The target is a bacterial toxin of the PemK/MazF family, part of a type II toxin-antitoxin system. Its site is a largely hydrophobic patch formed by helices, strands and loops, with exposed backbone groups and some basic side chains.

Target sequence: MISKIHFLKRGDIVLVPFPFTDLSSTKVRPAVIVSSDPQKNDVIIAFISSVTDNIHACDVLLKNSDPHFAITGLKKESVFKMDKILTIASILIARKLGHTHASFHPKLDQALKTALDLR

The starting design is a helical minibinder of 81 residues: DETAMENVIRFALALARYAESRNEKYLKEMRKAMRKAIKAKDFNKDTKELLASYGENLKEYFGGVDNPDFKEIMKLYKKLQ

This is the structural model for those sequences.
């Protein structure tokens, strides 16, 4: 029997269920892969929200006018909340929606450094 | 009234618990949740695709399990294709 290798990489945009404490409130939410290791059974994600009010220092706005918006698979203008991070079992990733263009990664990196109080 | 989405999420959570413990009671929970999701009045293209994605995860990570609930889940998964 041949097993396929599931490969998720940094910058991929995925759907994950959250929260787990009350199923009636659980929803499948978009998130960006912050860190992954193919030898591990989990990934670190940051949540994405379509609520664009109150953008904070750890938030990165992706406008629907961005030339790389379509490859994300997101339906509308979204905020990457780089302080809302979670380690989640890889098997809970429902599917990949798309990915971020490499030109967007420096903004995500800076927001993540800010969120973690790094340099 | 549990929705199709609630049962898809129950399937996913049972899958994660099975992955963690390998306890076969979670295969039974997965089978029950899958059937309930498919039978729900609001089962639609979106919930079908999500359920199929979790079925694919089960197959990819644990293919070859000799268990009647696993086999039934795989039969149902094939029909979602």
């Amino acid at each position: 029997m041949i097993s396929k290798i599931h490969f998720l990489k940094r910058g991929d945009i995925v759907l994950v269920p959250f929260p787990f404490t009350d199923l009636s409130s659980t929803k499948v939410r978009p998130a960006v892969i912050v860190s992954s290791d193919p030898q591990k059974n989990d990934v670190i994600i940051a949540f994405i929200s379509s609520v664009t009010d109150n953008i904070h220092a750890c938030d990165v706005l992706l406008k629907n006018s961005d030339p790389h918006f379509a490859i994300t698979g997101l339906k509308k203008e979204s905020v990457f909340k780089m302080d809302k991070i979670l380690t989640i079992a890889s098997i809970l990733i429902a599917r990949k929606l798309g990915h971020t263009h490499a030109s967007f990664h420096p903004k995500l990196d800076q927001a993540l450094k800010t969120a973690l109080d790094l340099r | 009234d549990e929705t199709a989405m609630e049962n898809v999420i129950r399937f996913a959570l049972a899958l994660a618990r099975y992955a963690e413990s390998r306890n076969e009671k979670y295969l039974k929970e997965m089978r029950k949740a899958m059937r309930k999701a498919i039978k729900a009045k609001d089962f639609n293209k979106d919930t079908k695709e999500l359920l199929a994605s979790y079925g694919e995860n089960l197959k990819e990570y644990f293919g070859g399990v000799d268990n009647p609930d696993f086999k039934e889940i795989m039969k149902l998964y094939k029909k979602l294709q």

Every structure here is predicted, and each verdict on binding is computed from the modelled interface rather than measured. Each trial mutates the best binder so far, called the parent sequence, and mutations carry forward only where stated.

What happens with E6->R and A16->M in helix 1? E6 only grazes target L23 and S24, while A16 rests against target L92. The pair is predicted to be harmless. R6 reaches target T26 and M16 adds target A89, but binder R10 loses target L23, so gains and losses may balance.

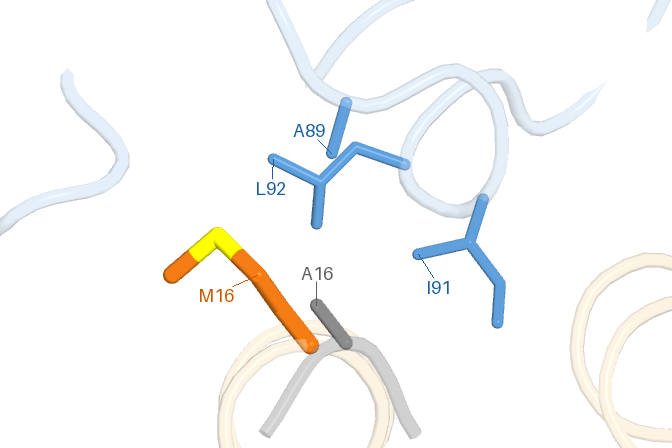
A16->M is shown beside target A89, I91 and L92, with the old side chain gray, the new one orange and target residues blue. Here and below, any dashes link polar atoms that lie close in one sampled model; some don't hold up in repeat predictions, and the text doesn't count them.

What does S53->F do in helix 3, where the serine hydrogen-bonds to the backbone of target A94? Predicted affinity decreases sharply, and the binder cannot be placed reliably. Phenylalanine lacks the hydroxyl and is probably too bulky this close to the target's backbone.

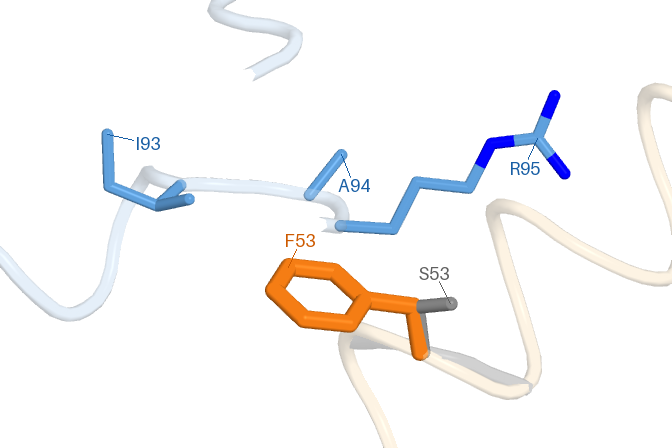
S53->F is overlaid on the parent sequence's pose, near target I93, A94 and R95.

How does Y61->L fare, given that this helix 3 tyrosine lies against target H6 and I91? It is predicted to be harmful. Leucine keeps only I91, suggesting that the ring's reach matters. Binder E49 also loses its salt bridge to target R95, and binder N57 its hydrogen bond to target I91.

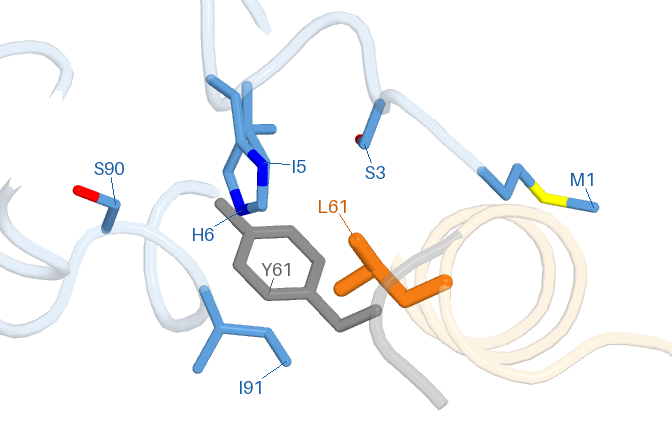
Y61->L appears with target M1, S3, I5, H6, S90 and I91.

What about G64->Y, at a loop position with no lasting target contact? Predicted affinity is essentially unchanged. The tyrosine finds no steady partner either, which may explain why its bulk matters little.

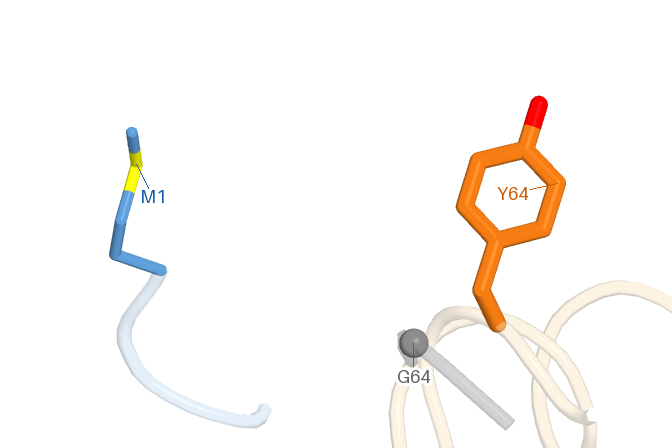
G64->Y is drawn with target M1.

What follows from pairing R35->K with Y54->W? R35, in helix 2, has no stable target contact. Y54, in helix 3, touches target L92 and A94 and hydrogen-bonds to the L92 backbone. Predicted affinity increases, and both mutations enter the parent sequence. W54 preserves those interactions and adds target P17, while K35 stays unengaged. The larger ring, still able to donate a hydrogen bond, is the likely cause, though neither mutation is tested alone.

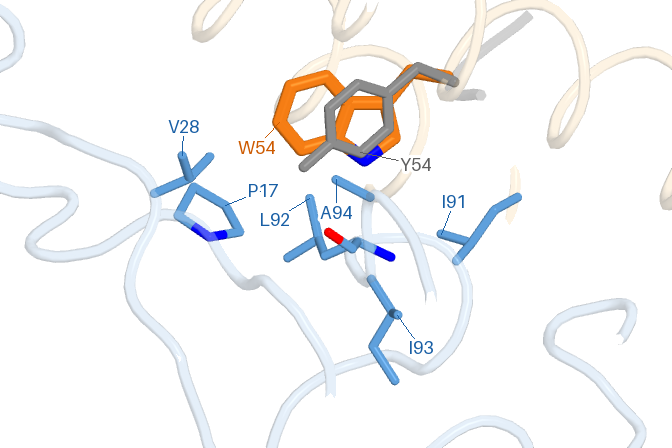
Y54->W sits among target P17, V28, I91, L92, I93 and A94.

How does the binder respond to L15->K, where its helix 1 leucine meets target I91? The mutation is predicted to be very harmful. Lysine still touches I91, but binder A19 loses that contact, and binder N57 loses its hydrogen bonds to the backbone of target I91 and I93. A charge on this hydrophobic surface probably shifts the interface, despite a new bond from binder W54 to target I93.

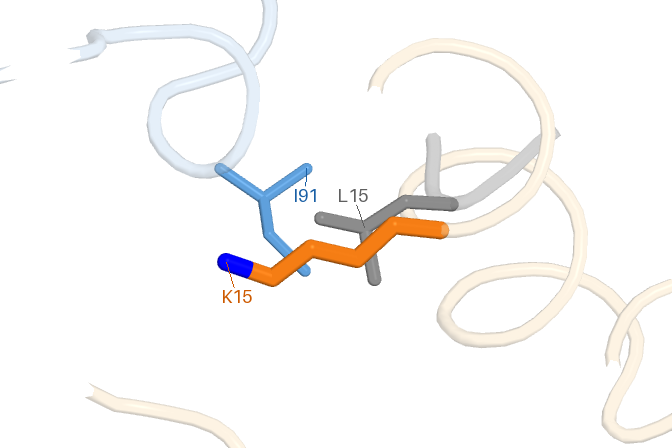
Binder L15->K is shown next to target I91.

What comes of L50->A with F62->I, both in helix 3? L50 leans on target V28, and F62 just brushes target I91. Predicted affinity decreases greatly, with no dependable model of the complex. Alanine may be too short to cover V28, although the change at binder position 62 could contribute.

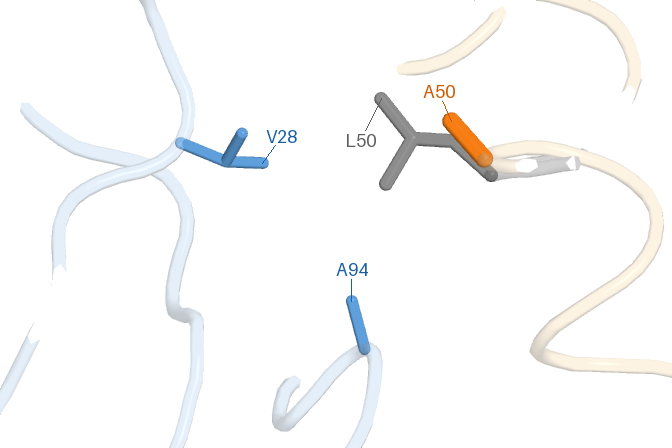
L50->A is superimposed on the parent sequence's pose, beside target V28 and A94.

What if N57->S and Y61->H come together? In helix 3, N57 hydrogen-bonds to the backbone of target I91 and I93, Y61 contacts target I91, and both touch target I5. This trial is predicted to be severely harmful, and the binding geometry becomes uncertain. Serine may not span both backbone groups, and histidine offers a smaller, more polar ring, but their effects cannot be separated.

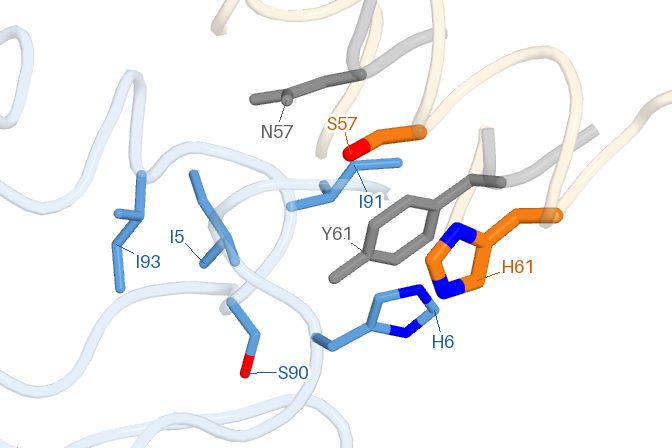
Y61->H and N57->S appear with target I5, H6, S90, I91 and I93.

What does L50->V do alone, at the contact with target V28? There is a large decrease in predicted affinity, and no convincing bound arrangement emerges. Valine is shorter and less suited to a helix, so hydrophobicity alone seems insufficient here.

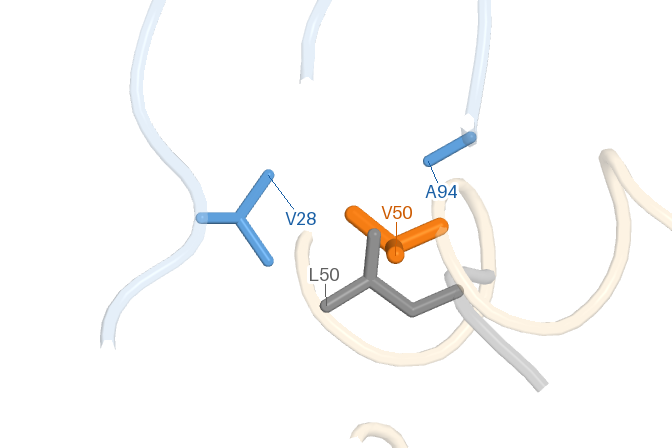
L50->V is drawn near target V28 and A94.

How do E6->Q and W54->F play out? In this parent sequence, E6 touches target S24, while W54 covers target P17, L92 and A94 and bonds to the L92 backbone. Predicted affinity decreases. Q6 contacts target L23 instead, and F54 retains the packing but cannot donate the hydrogen bond. That missing bond is a plausible cause, though E6->Q may share responsibility.

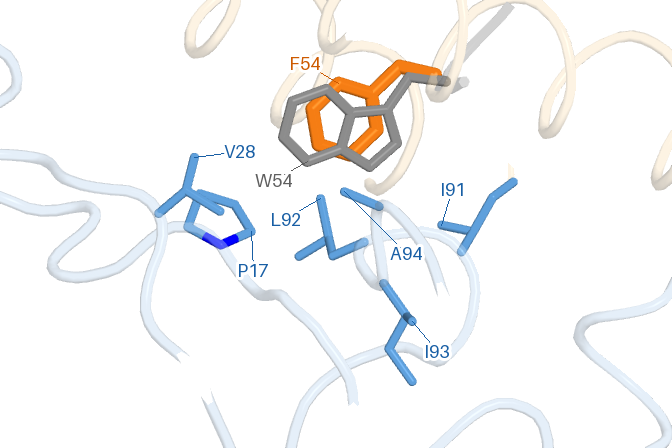
W54->F is shown among target P17, V28, I91, L92, I93 and A94.

What is the effect of L13->F in helix 1, where leucine rests on target F20? It is predicted to be helpful and joins the parent sequence. F13 meets target P17, P19 and L92, while binder I9 and R10 let go of target L23. Aromatic rings pack well against prolines, which probably outweighs those losses.

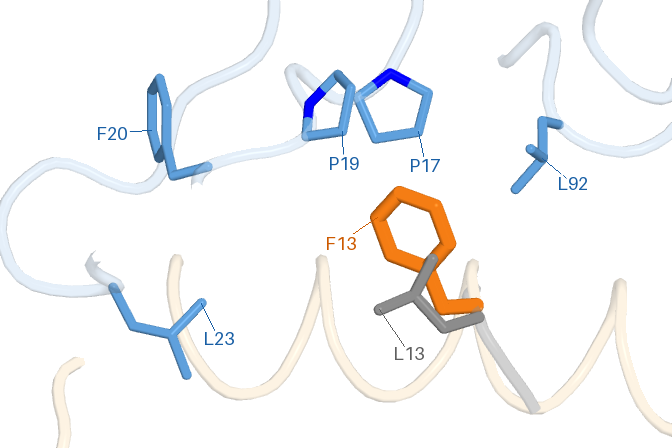
L13->F appears with target P17, P19, F20, L23 and L92.

What does N23->D change, in a loop position that makes no regular contact with the target? Predicted affinity stays about level. Aspartate is equally unengaged, so its charge probably sits too far away to matter.

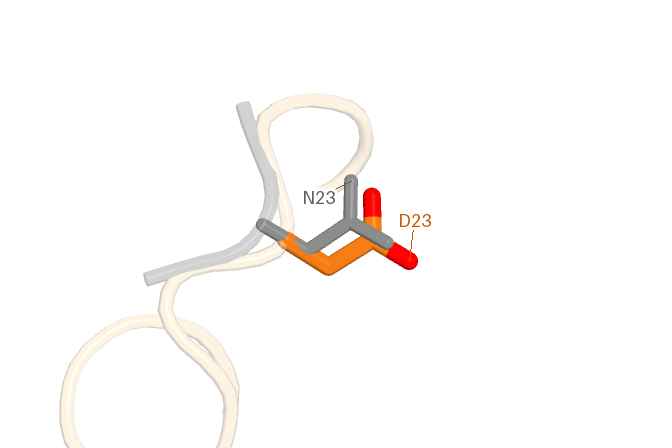
N23->D is shown with no target residue near enough to draw.

What happens when E49->R accompanies W54->F? E49, in helix 3, now has no steady partner, whereas W54 touches target P17, V28, L92 and A94 and bonds to the L92 backbone. The combination is predicted to be highly harmful. R49 lies against the similarly charged target R95, and F54 gives up both the hydrogen bond and target V28. Repulsion may compound the loss of tryptophan, but neither effect is isolated.

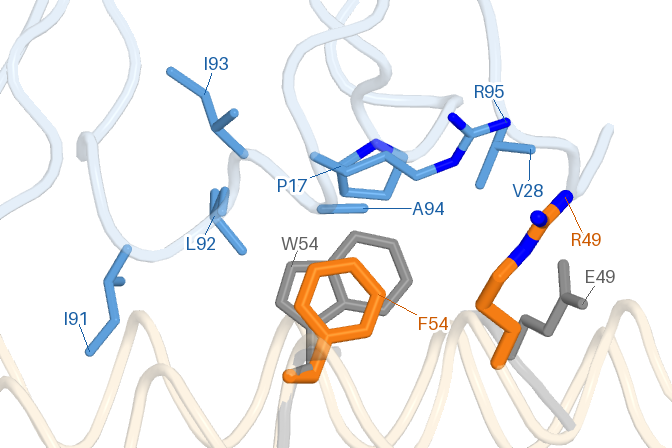
W54->F and E49->R are drawn with target P17, V28, I91, L92, I93, A94 and R95.

How about E49->D together with the loop mutation D66->N, when neither original residue consistently touches the target? Together they are predicted to be harmless. D49 keeps its negative charge and only skims target R95, while N66 stays uninvolved, apparently leaving the interface much as it is.

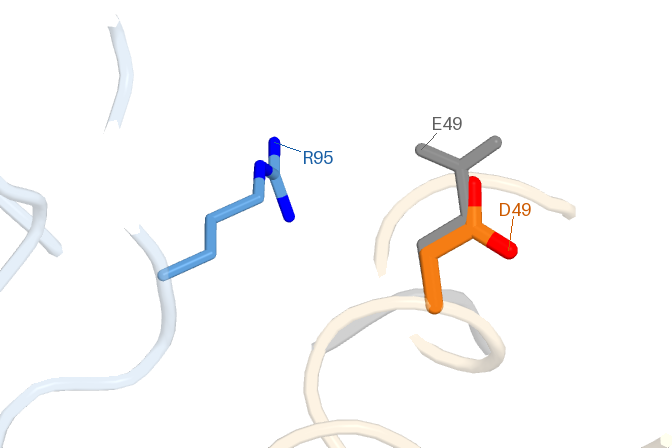
E49->D is shown beside target R95.

What results from A19->V and L50->M? A19, in helix 1, sits against target I91, and L50 against target V28. Predicted affinity decreases steeply, and the binder has no trustworthy placement. Valine might crowd I91, or flexible methionine might replace leucine poorly; this trial cannot tell which.

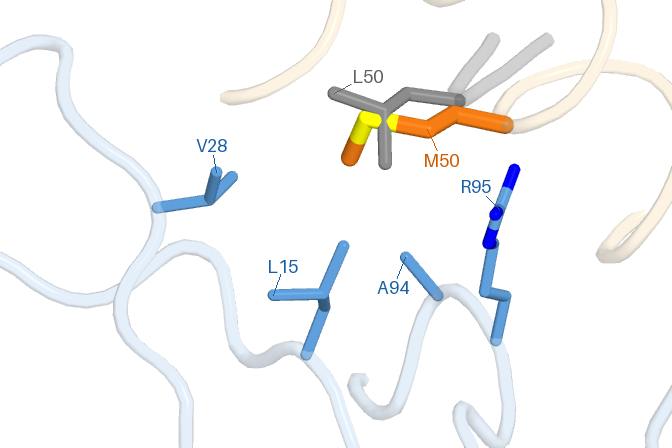
L50->M appears near target L15, V28, A94 and R95.

What does G63->P do to a loop glycine that lightly touches target M1? It is predicted to be strongly harmful. Proline makes no lasting contact, and although some new interactions form elsewhere, binder W54 loses its bond to target L92 and binder N57 its bonds to target I91 and I93. Proline's restricted backbone may reshape the loop and displace helix 3.

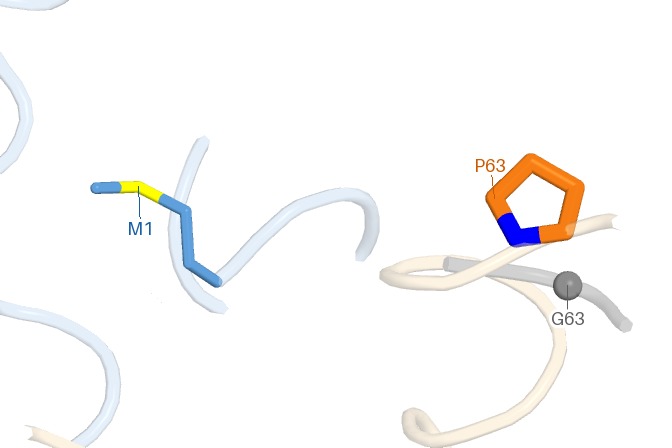
G63->P is drawn with target M1.

How does E49->D fare alone, replacing a glutamate with no stable target contact? Predicted affinity hardly moves. Aspartate also lacks a steady partner, so side-chain length seems unimportant between these acids. Binder Y61 gains target H6 without evident benefit.

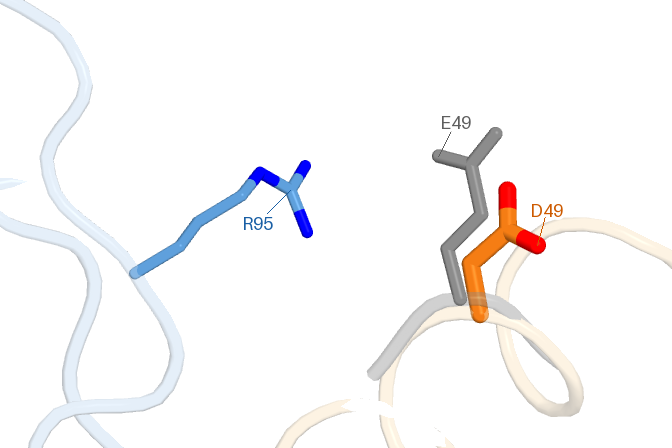
E49->D appears with target R95.

The best design carries R35->K, Y54->W and L13->F, and its predicted affinity increases greatly over the start, with a confidently modelled interface.

Final sequence: DETAMENVIRFAFALARYAESRNEKYLKEMRKAMKKAIKAKDFNKDTKELLASWGENLKEYFGGVDNPDFKEIMKLYKKLQ

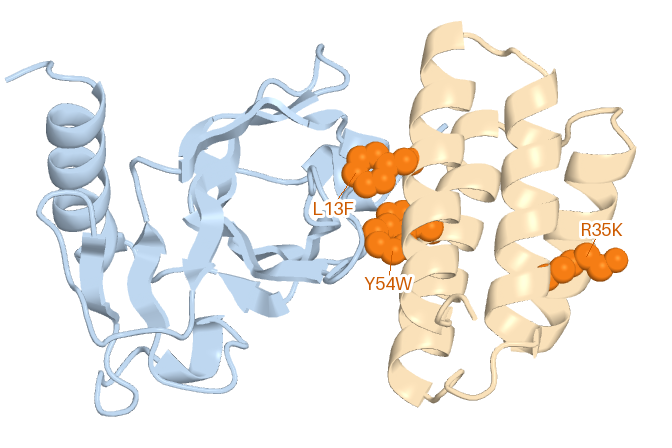
The whole final complex shows the target in pale blue and the binder in pale orange, with side chains that differ from the start as orange spheres.

The predictions favor a binder that covers the hydrophobic patch while hydrogen-bonding to its backbone. Binder positions 13 and 54 suit aromatic rings over target P17 and L92: phenylalanine at 13, and at 54 a tryptophan that also bonds to the L92 backbone. Binder N57 bridges the backbone of target I91 and I93. Leucine is favored at binder position 50 against target V28, as are binder L15 and Y61 around target I91 and a small residue, serine, at position 53 beside target A94. At the edge, binder E56 pairs with target K4 and binder E60 bonds to target S3, though no trial tests them.

The predictions argue against a positive charge at binder position 15, bulk at 53, shorter side chains at 50 or 61, and proline at 63. Paired mutations suggest, less firmly, keeping the hydrogen bonds from binder positions 54 and 57 and avoiding positive charge next to target R95.